The nanobody covered a patch of a Sphingomonas DUF4440 domain-containing protein where largely hydrophobic strands meet helices and an adjoining loop, with charged side chains around the rim. The structures and binding outcomes here were all predicted by computer from a model's scoring of the interface, not measured.

Target sequence: MSLALLLGALVALSPADTEQAKVLATIDAAFAGITARDSAAIAAQLRVTGTATVIMEKPDGTRTVRNVPLAAWAEASPGTEHYEERMIAPEVRVEGEMASVWGPYTFAIDGTVRHCGFQHFDLVREAGQWKIQNVTWSVRTAGCPPK

Starting nanobody: DVQLVESGGGLVQAGGSLRLSCAASGFTVSSYKMYWGRQAPGKGREWVSGIDYGKGNTAYASSVKGRFTISRDNAKNTLYLQMNNLKPEDTALYYCVKPEDPYDYRVVSIWVFAYWGQGTQVTVSS

Structure prediction before any mutation:
Amino acid sequence: MSLALLLGALVALSPADTEQAKVLATIDAAFAGITARDSAAIAAQLRVTGTATVIMEKPDGTRTVRNVPLAAWAEASPGTEHYEERMIAPEVRVEGEMASVWGPYTFAIDGTVRHCGFQHFDLVREAGQWKIQNVTWSVRTAGCPPK
Amino acid sequence: DVQLVESGGGLVQAGGSLRLSCAASGFTVSSYKMYWGRQAPGKGREWVSGIDYGKGNTAYASSVKGRFTISRDNAKNTLYLQMNNLKPEDTALYYCVKPEDPYDYRVVSIWVFAYWGQGTQVTVSS
């Protein structure tokens, strides 16, 4: 029995399911830019007027909140470490030209998860392309899942 | 008290060389990833070079690779940038940069959680 016979009951994706995949592709492209240390590749996924908001949970138990222009999120530094950012089973919502993505994330350096938390993206579709409007995330260094 | 004092900037003709220094106090330079950044008039800031703690692996922005060399002298607690074959495009205010935490690896941008010196001006005439 060939594999082709097993695919005969395929159901077409809805237009909303297609747009959810595009939203996730924008986020994945930004993460690929982080891995490549390519500021232009990251910035291509962002709106120029966006913001980045980080909540740092430091090892001593203090918390800080900082807001910066989204362009700061796109800034890459010289380095040789391998970075890898991933979201785990994120929830995606799309309505017209707006989207949100919510879920846990990990950040690995040279194959070891070094920080984690939860991440939220606001996105806007502009000229047929989904772009990140805002990113908000928490950061902790303890209790992170393994890679 | 973290302090970073950059020096060695100046006016130089294209093709010339300069060596920048960053005298650091309040921390041990070799315990952190240290960086040089720069900002040209009317432009955003730009990463130039980085040196890792420990063995001191180095990395460079493509615009300066092969021309600039980052190094440090652990006994003097000082970071250096040797700049050769300078171009007018290298004209900028140059900063040394220390991350707040040794483990602060790409949280937002290490610029957000970093100490900067006042900078030293490099001007390259054509």
């Amino acid at each position: 029995m060939s594999l082709a016979l097993l695919l005969g009951a395929l159901v077409a994706l809805s237009p909303a399911d297609t747009e959810q995949a595009k939203v996730l592709a924008t986020i994945d492209a930004a993460f690929a830019g982080i891995t490549a240390r390519d500021s232009a590749a990251i910035a291509a996924q962002l709106r120029v007027t966006g913001t980045a908001t980080v909540i740092m949970e430091k090892p001593d138990g203090t918390r800080t909140v900082r807001n910066v222009p989204l362009a700061a999120w796109a800034e890459a530094s010289p380095g040789t470490e391998h970075y890898e950012e991933r979201m785990i089973a994120p929830e995606v919502r799309v309505e017209g030209e707006m989207a949100s993505v919510w879920g846990p994330y990990t950040f690995a350096i040279d194959g070891t998860v070094r920080h984690c938390g939860f991440q939220h993206f606001d996105l806007v579709r502009e000229a047929g392309q989904w772009k990140i409007q805002n990113v908000t995330w928490s950061v902790r260094t303890a209790g992170c899942p393994p890679k | 008290d973290v302090q970073l004092v950059e020096s060695g900037g100046g006016l130089v003709q294209a093709g010339g060389s300069l060596r920048l220094s960053c005298a650091a106090s309040g921390f041990t330079v070799s315990s952190y990833k240290m960086y040089w950044g720069r900002q040209a008039p009317g432009k955003g800031r730009e990463w130039v070079s980085g040196i890792d703690y420990g063995k001191g692996n180095t990395a460079y922005a493509s615009s300066v690779k092969g021309r600039f060399t980052i190094s440090r002298d652990n006994a003097k607690n000082t970071l250096y940038l040797q700049m050769n074959n300078l171009k007018p495009e290298d004209t900028a205010l140059y900063y040394c940069v220390k991350p707040e935490d040794p483990y602060d690896y790409r949280v937002v941008s290490i610029w957000v959680f970093a100490y900067w010196g006042q900078g030293t001006q490099v001007t390259v005439s054509s």

Numbering runs sequentially along each chain, without an antibody scheme, and every replacement is in the binder. At the start, CDR3 lay across the target's strands and helices, while CDR1, CDR2 and framework W47 met the target loop from S77 to E81.

The first variant combined N57T in CDR2 with V107A and S109T in CDR3. N57 had grazed target T80, V107 had rested on target V54, M56 and V139, and S109 had touched target A72 and hydrogen-bonded to E75. The variant scored above the start, and all three replacements were kept. T57 settled against target T80, A107 lay along E75, A76 and S77, and T109 brushed M56 and W137. Binder D104 also gained a hydrogen bond to target Y83. CDR3 may have seated better, though no single replacement can be credited.

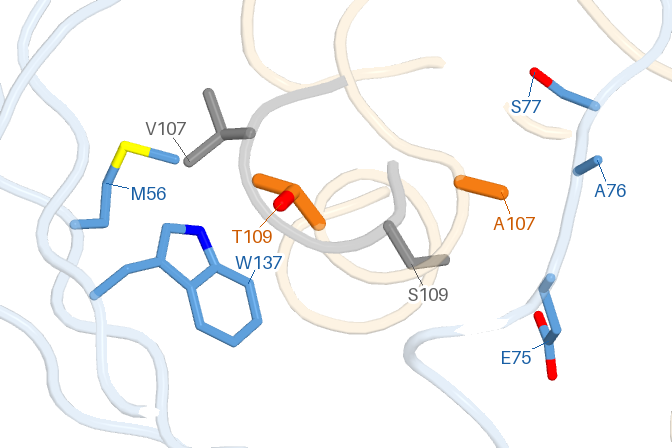
V107A and S109T near target M56, E75, A76, S77 and W137, with old side chains gray, new ones orange and target residues blue. Dashes in these pictures mark polar contacts in a single prediction; the text goes by what most predictions agree on, which may be fewer bonds.

R106W replaced a CDR3 arginine that lay against target I34, W73 and F107 and hydrogen-bonded to the W73 backbone. Predicted affinity fell sharply. The tryptophan only skimmed target H115 and V139, and the binder shifted. Arginine's long, flexible chain and hydrogen-bonding tip probably suited this site in a way a rigid ring could not.

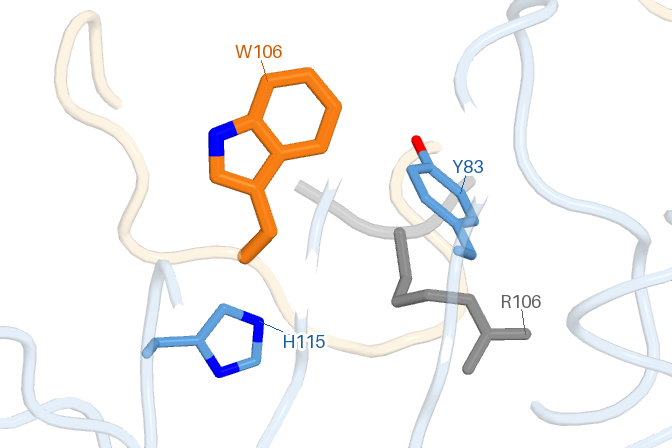
R106W with target Y83 and H115.

R106Y came paired with T109P, changing that same arginine and the threonine that lightly met target M56 and W137. The pair was inferior by the score. P109 nestled against target A72, W73 and W137, but Y106 made only faint contact with H115, and the binder moved. Losing the arginine's anchorage may have outweighed the proline's new contacts.

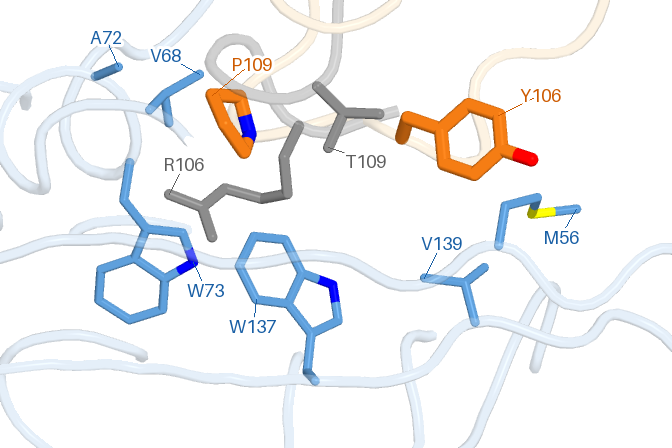
R106Y and T109P with target M56, V68, A72, W73, W137 and V139.

D52N in CDR2 was tried with Y105L and I110W in CDR3. D52 had sat near the like-charged target E81, Y105 had leaned on target H115, and I110 had no consistent partner. The predicted effect was strongly negative. N52 hydrogen-bonded to target E81, L105 still met H115, and W110 grazed E75. However, the binder shifted and lost contacts with target S77 and P78, possibly to accommodate the bulky tryptophan.

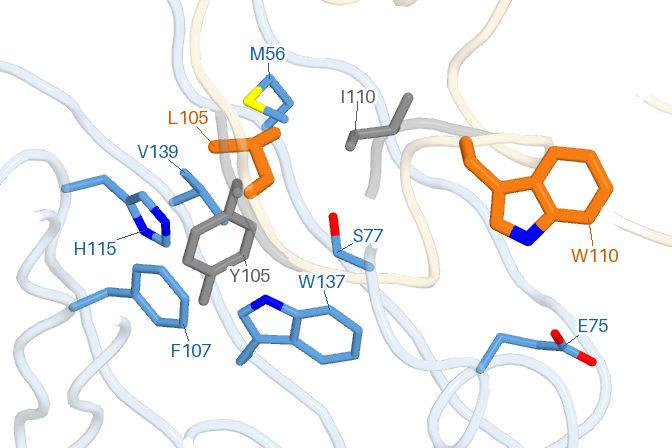
Y105L and I110W with target M56, E75, S77, F107, H115, W137 and V139.

Another variant carried T57D, D104I and R106P. T57 had touched target T80, D104 had hydrogen-bonded to target Y83 and, through its backbone, H115, and R106 had held its site by target W73. This scored below the best design so far. D57 hardly reached target T80, I104 turned to M56, and P106 met Y83. Neither new CDR3 side chain could hydrogen-bond, a plausible part of the cost.

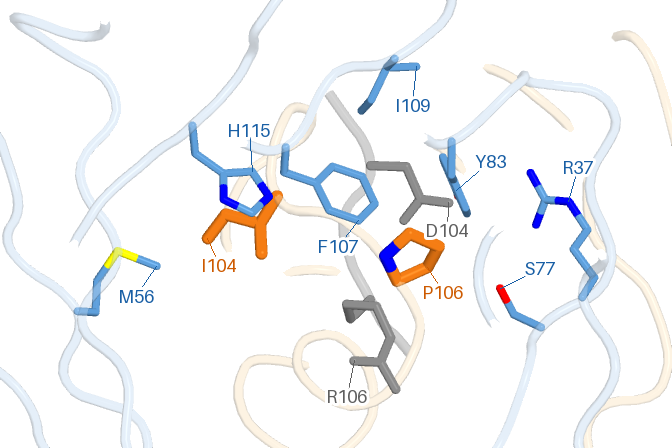
R106P and D104I with target R37, M56, S77, Y83, F107, I109 and H115.

D104S and F113I changed the aspartate bonded to target Y83 and H115 and a CDR3 phenylalanine spread over target V54, M56, T64 and R66. Together they were predicted to diminish binding. S104 found no lasting partner, and I113 retained only target M56. Both smaller side chains apparently lacked the reach of the originals.

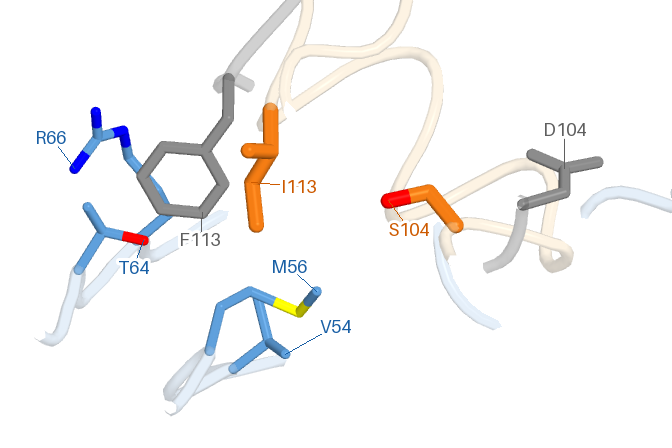
D104S and F113I with target V54, M56, T64 and R66.

E100G, Y103G and F113N all lay in CDR3. E100 had formed a salt bridge with target K58, Y103 had rested on target R114, and F113 had covered the strands around target V54. The variant scored far below the best design so far. It could not be placed reliably on the target, so its contacts are unknown. Removing a charge pair and two rings, while adding flexible glycines, may have left too little to hold the loop.

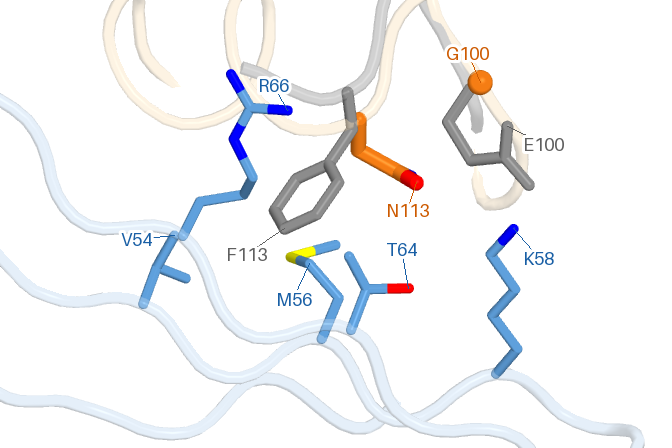
F113N and E100G with target V54, M56, K58, T64 and R66.

K55G removed a CDR2 lysine that had no regular contact with the target. Predicted affinity rose, and the replacement was carried forward. Glycine made no steady contact either, but binder K33 now lay against target P78 and hydrogen-bonded to its backbone, and binder W47 met target E75. The benefit was presumably indirect, perhaps because glycine let CDR2 turn more easily.

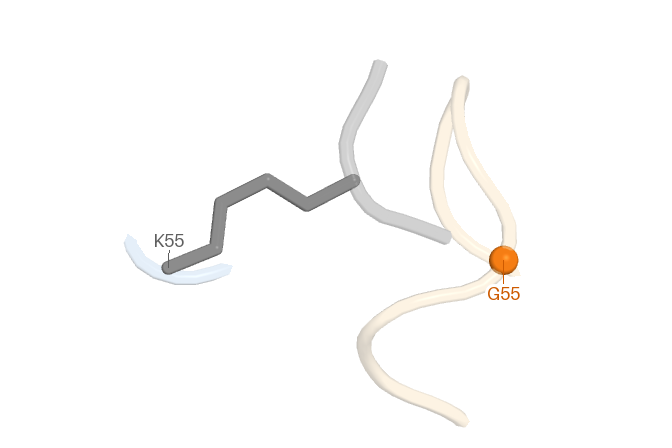
K55G, with no target residue close enough to be drawn.

T58I altered a CDR2 threonine that just reached target P78. It was markedly inferior by the score. Isoleucine only brushed target P78 and G79, while binder K33 lost its hold on P78. The larger, nonpolar side chain may have disturbed the fit against this loop, although its own light contacts do little to explain so large a drop.

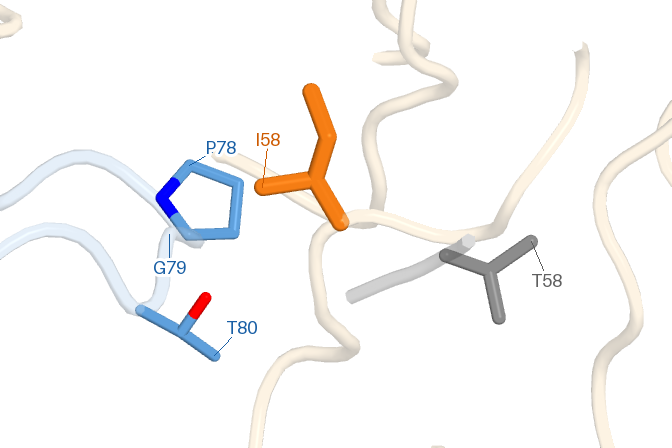
T58I with target P78, G79 and T80.

T57Y, Y103N and D104Y were tested together. By then T57 hydrogen-bonded to the target G79 backbone, Y103 touched target T141, and D104 lay against target Y83 and I109, still bonded to Y83. Predicted affinity fell steeply. Y57 rested on target G79 and T80 without the hydrogen bond, N103 bonded to R114, and Y104 moved to M56. Binder Y105 left target M56, V139 and T141, suggesting a costly rearrangement of CDR3.

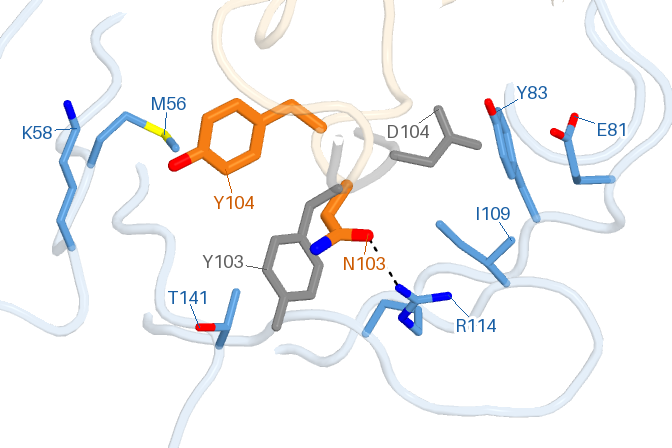
D104Y and Y103N with target M56, K58, E81, Y83, I109, R114 and T141.

Y103W enlarged the ring beside target T141. The predicted effect was about neutral, and the tyrosine stayed. Tryptophan kept target T141 and added R114, so this edge position seemed to have room for a bigger ring without rewarding it.

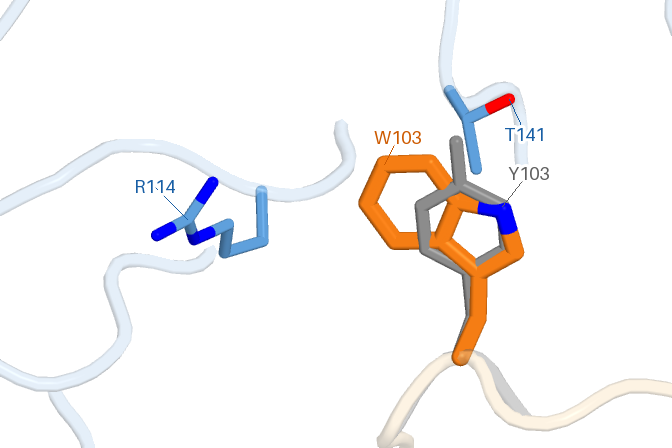
Y103W with target R114 and T141.

Y105F and R106E changed a tyrosine lying on target M56, H115, V139 and T141 and the arginine bonded to target W73. They were predicted to diminish binding greatly. F105 kept only target H115 and V139. E106 touched target F107 and hydrogen-bonded to H115, but it lost W73 and sat near the negatively charged E85. Repulsion probably compounded the loss of the arginine's contacts.

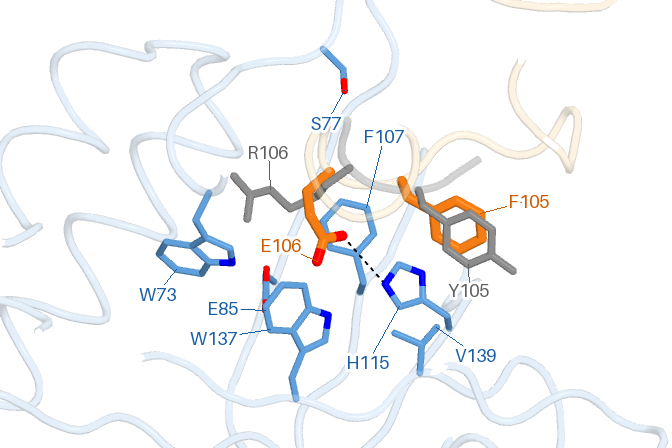
R106E and Y105F with target W73, S77, E85, F107, H115, W137 and V139.

T109L was combined with V112Q in CDR3. T109 had lightly touched target V54, M56, W137 and V139, while V112 had lain against target R66 and bonded to it through its own backbone. The predicted effect was heavily negative. L109 pressed against target V54 and W137, and Q112 still met R66, but without the backbone bond. Binder W111 also lost its hydrogen bond to target E75. The longer side chains may have pushed this stretch out of position.

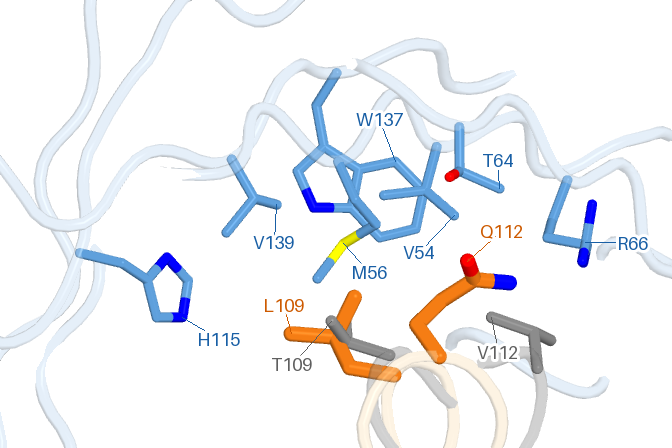
T109L and V112Q with target V54, M56, T64, R66, H115, W137 and V139.

R106Y, A107S and V108Y rewrote consecutive CDR3 positions. R106 had occupied the site by target W73, A107 had touched target S77 and made a backbone hydrogen bond to it, and V108 had met target A72 and W137. The variant was far inferior by the score. The binder shifted, with Y106 moving to target V54 and M56, and S107 keeping the S77 bond while adding Y83. Y108 took over the arginine's site at target I34, W73 and F107, even bonding to W73. Filling that site from another position apparently did not compensate for displacing the loop.

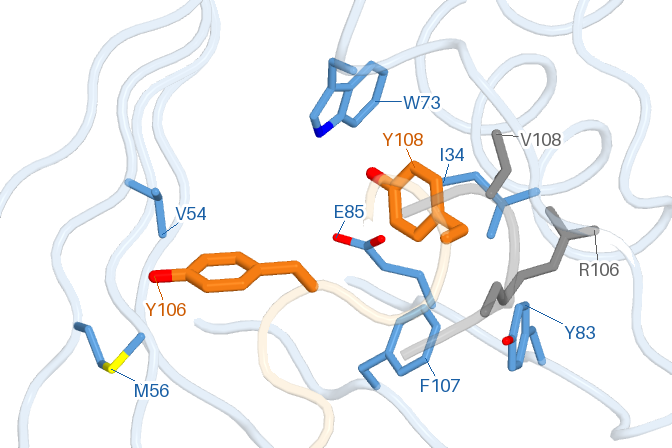
V108Y and R106Y with target I34, V54, M56, W73, Y83, E85 and F107.

Y35S and I110A shortened a CDR1 tyrosine resting on target P78 and the CDR3 isoleucine that lacked a consistent partner. The pair was predicted to boost binding, and both were retained. Neither new residue touched the target steadily, so the contacts do not explain the gain. Reduced crowding is one possibility.

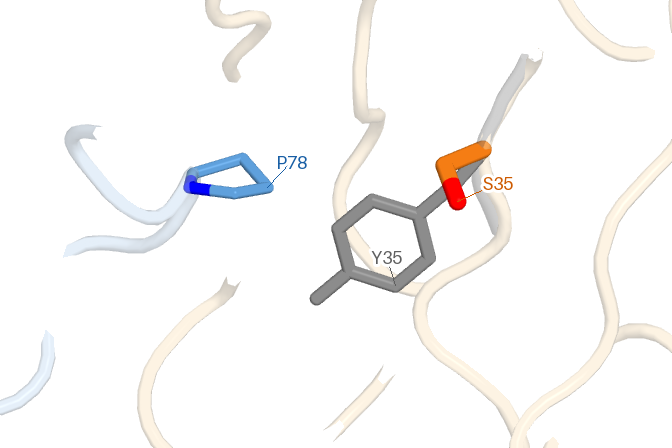
Y35S with target P78.

G50Y in CDR2 came with V108L and F113Y. G50 had skimmed target P78, V108 had touched target A72 and W137, and F113 had covered target V54, M56, T64 and R66. Predicted affinity dropped substantially, and no dependable binding arrangement emerged. Each replacement added bulk at the interface, so clashes are plausible, though none can be singled out.

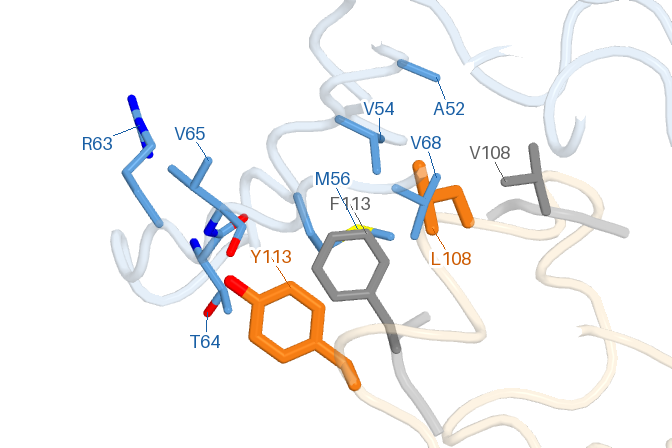
F113Y and V108L, laid onto the earlier design's pose, with target A52, V54, M56, R63, T64, V65 and V68.

A59Q lengthened a CDR2 alanine lying against target P78. It scored about level with the best design so far and was not adopted. Glutamine touched target A76, S77 and P78 and hydrogen-bonded to the R37 backbone. The cost of immobilizing and dehydrating a flexible polar side chain may have offset those gains.

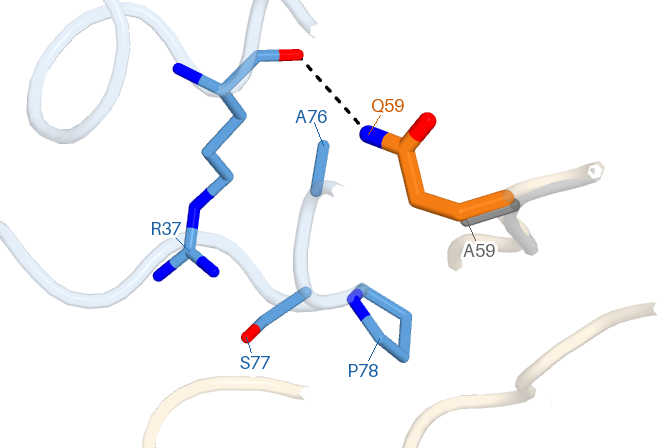
A59Q with target R37, A76, S77 and P78.

The overall best design carried Y35S, K55G, N57T, V107A, S109T and I110A. It scored far above the start, with a confidently predicted interface.

Final nanobody: DVQLVESGGGLVQAGGSLRLSCAASGFTVSSYKMSWGRQAPGKGREWVSGIDYGGGTTAYASSVKGRFTISRDNAKNTLYLQMNNLKPEDTALYYCVKPEDPYDYRAVTAWVFAYWGQGTQVTVSS

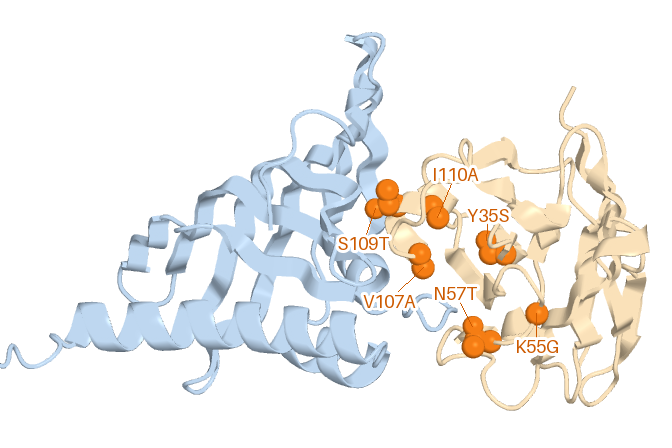
The final complex, with the target pale blue, the binder pale orange and side chains that differ from the start shown as orange spheres.

The predictions favored an interface carried mainly by CDR3. The clearest preference was arginine at binder 106, lying against target I34, W73 and F107 and bonding to the W73 backbone. With evidence only from combined replacements, they also favored aspartate at 104 for target Y83, tyrosine at 105 over target H115 and V139, and phenylalanine at 113 across target V54, M56, T64 and R66. Compact side chains suited binder 107 to 110 and 112, and binder E100 and W111 supplied polar links to target K58 and E75.

Around the target's P78 loop, the predictions favored binder K33 and small residues nearby: serine at 35, glycine at 55, and threonine at 57 and 58. Binder 59 and 103 tolerated larger side chains without benefit. They argued against giving up R106, placing an acid near target E85, putting isoleucine at binder 58, or adding bulk to the middle of CDR3, where new contacts repeatedly came at the expense of existing ones.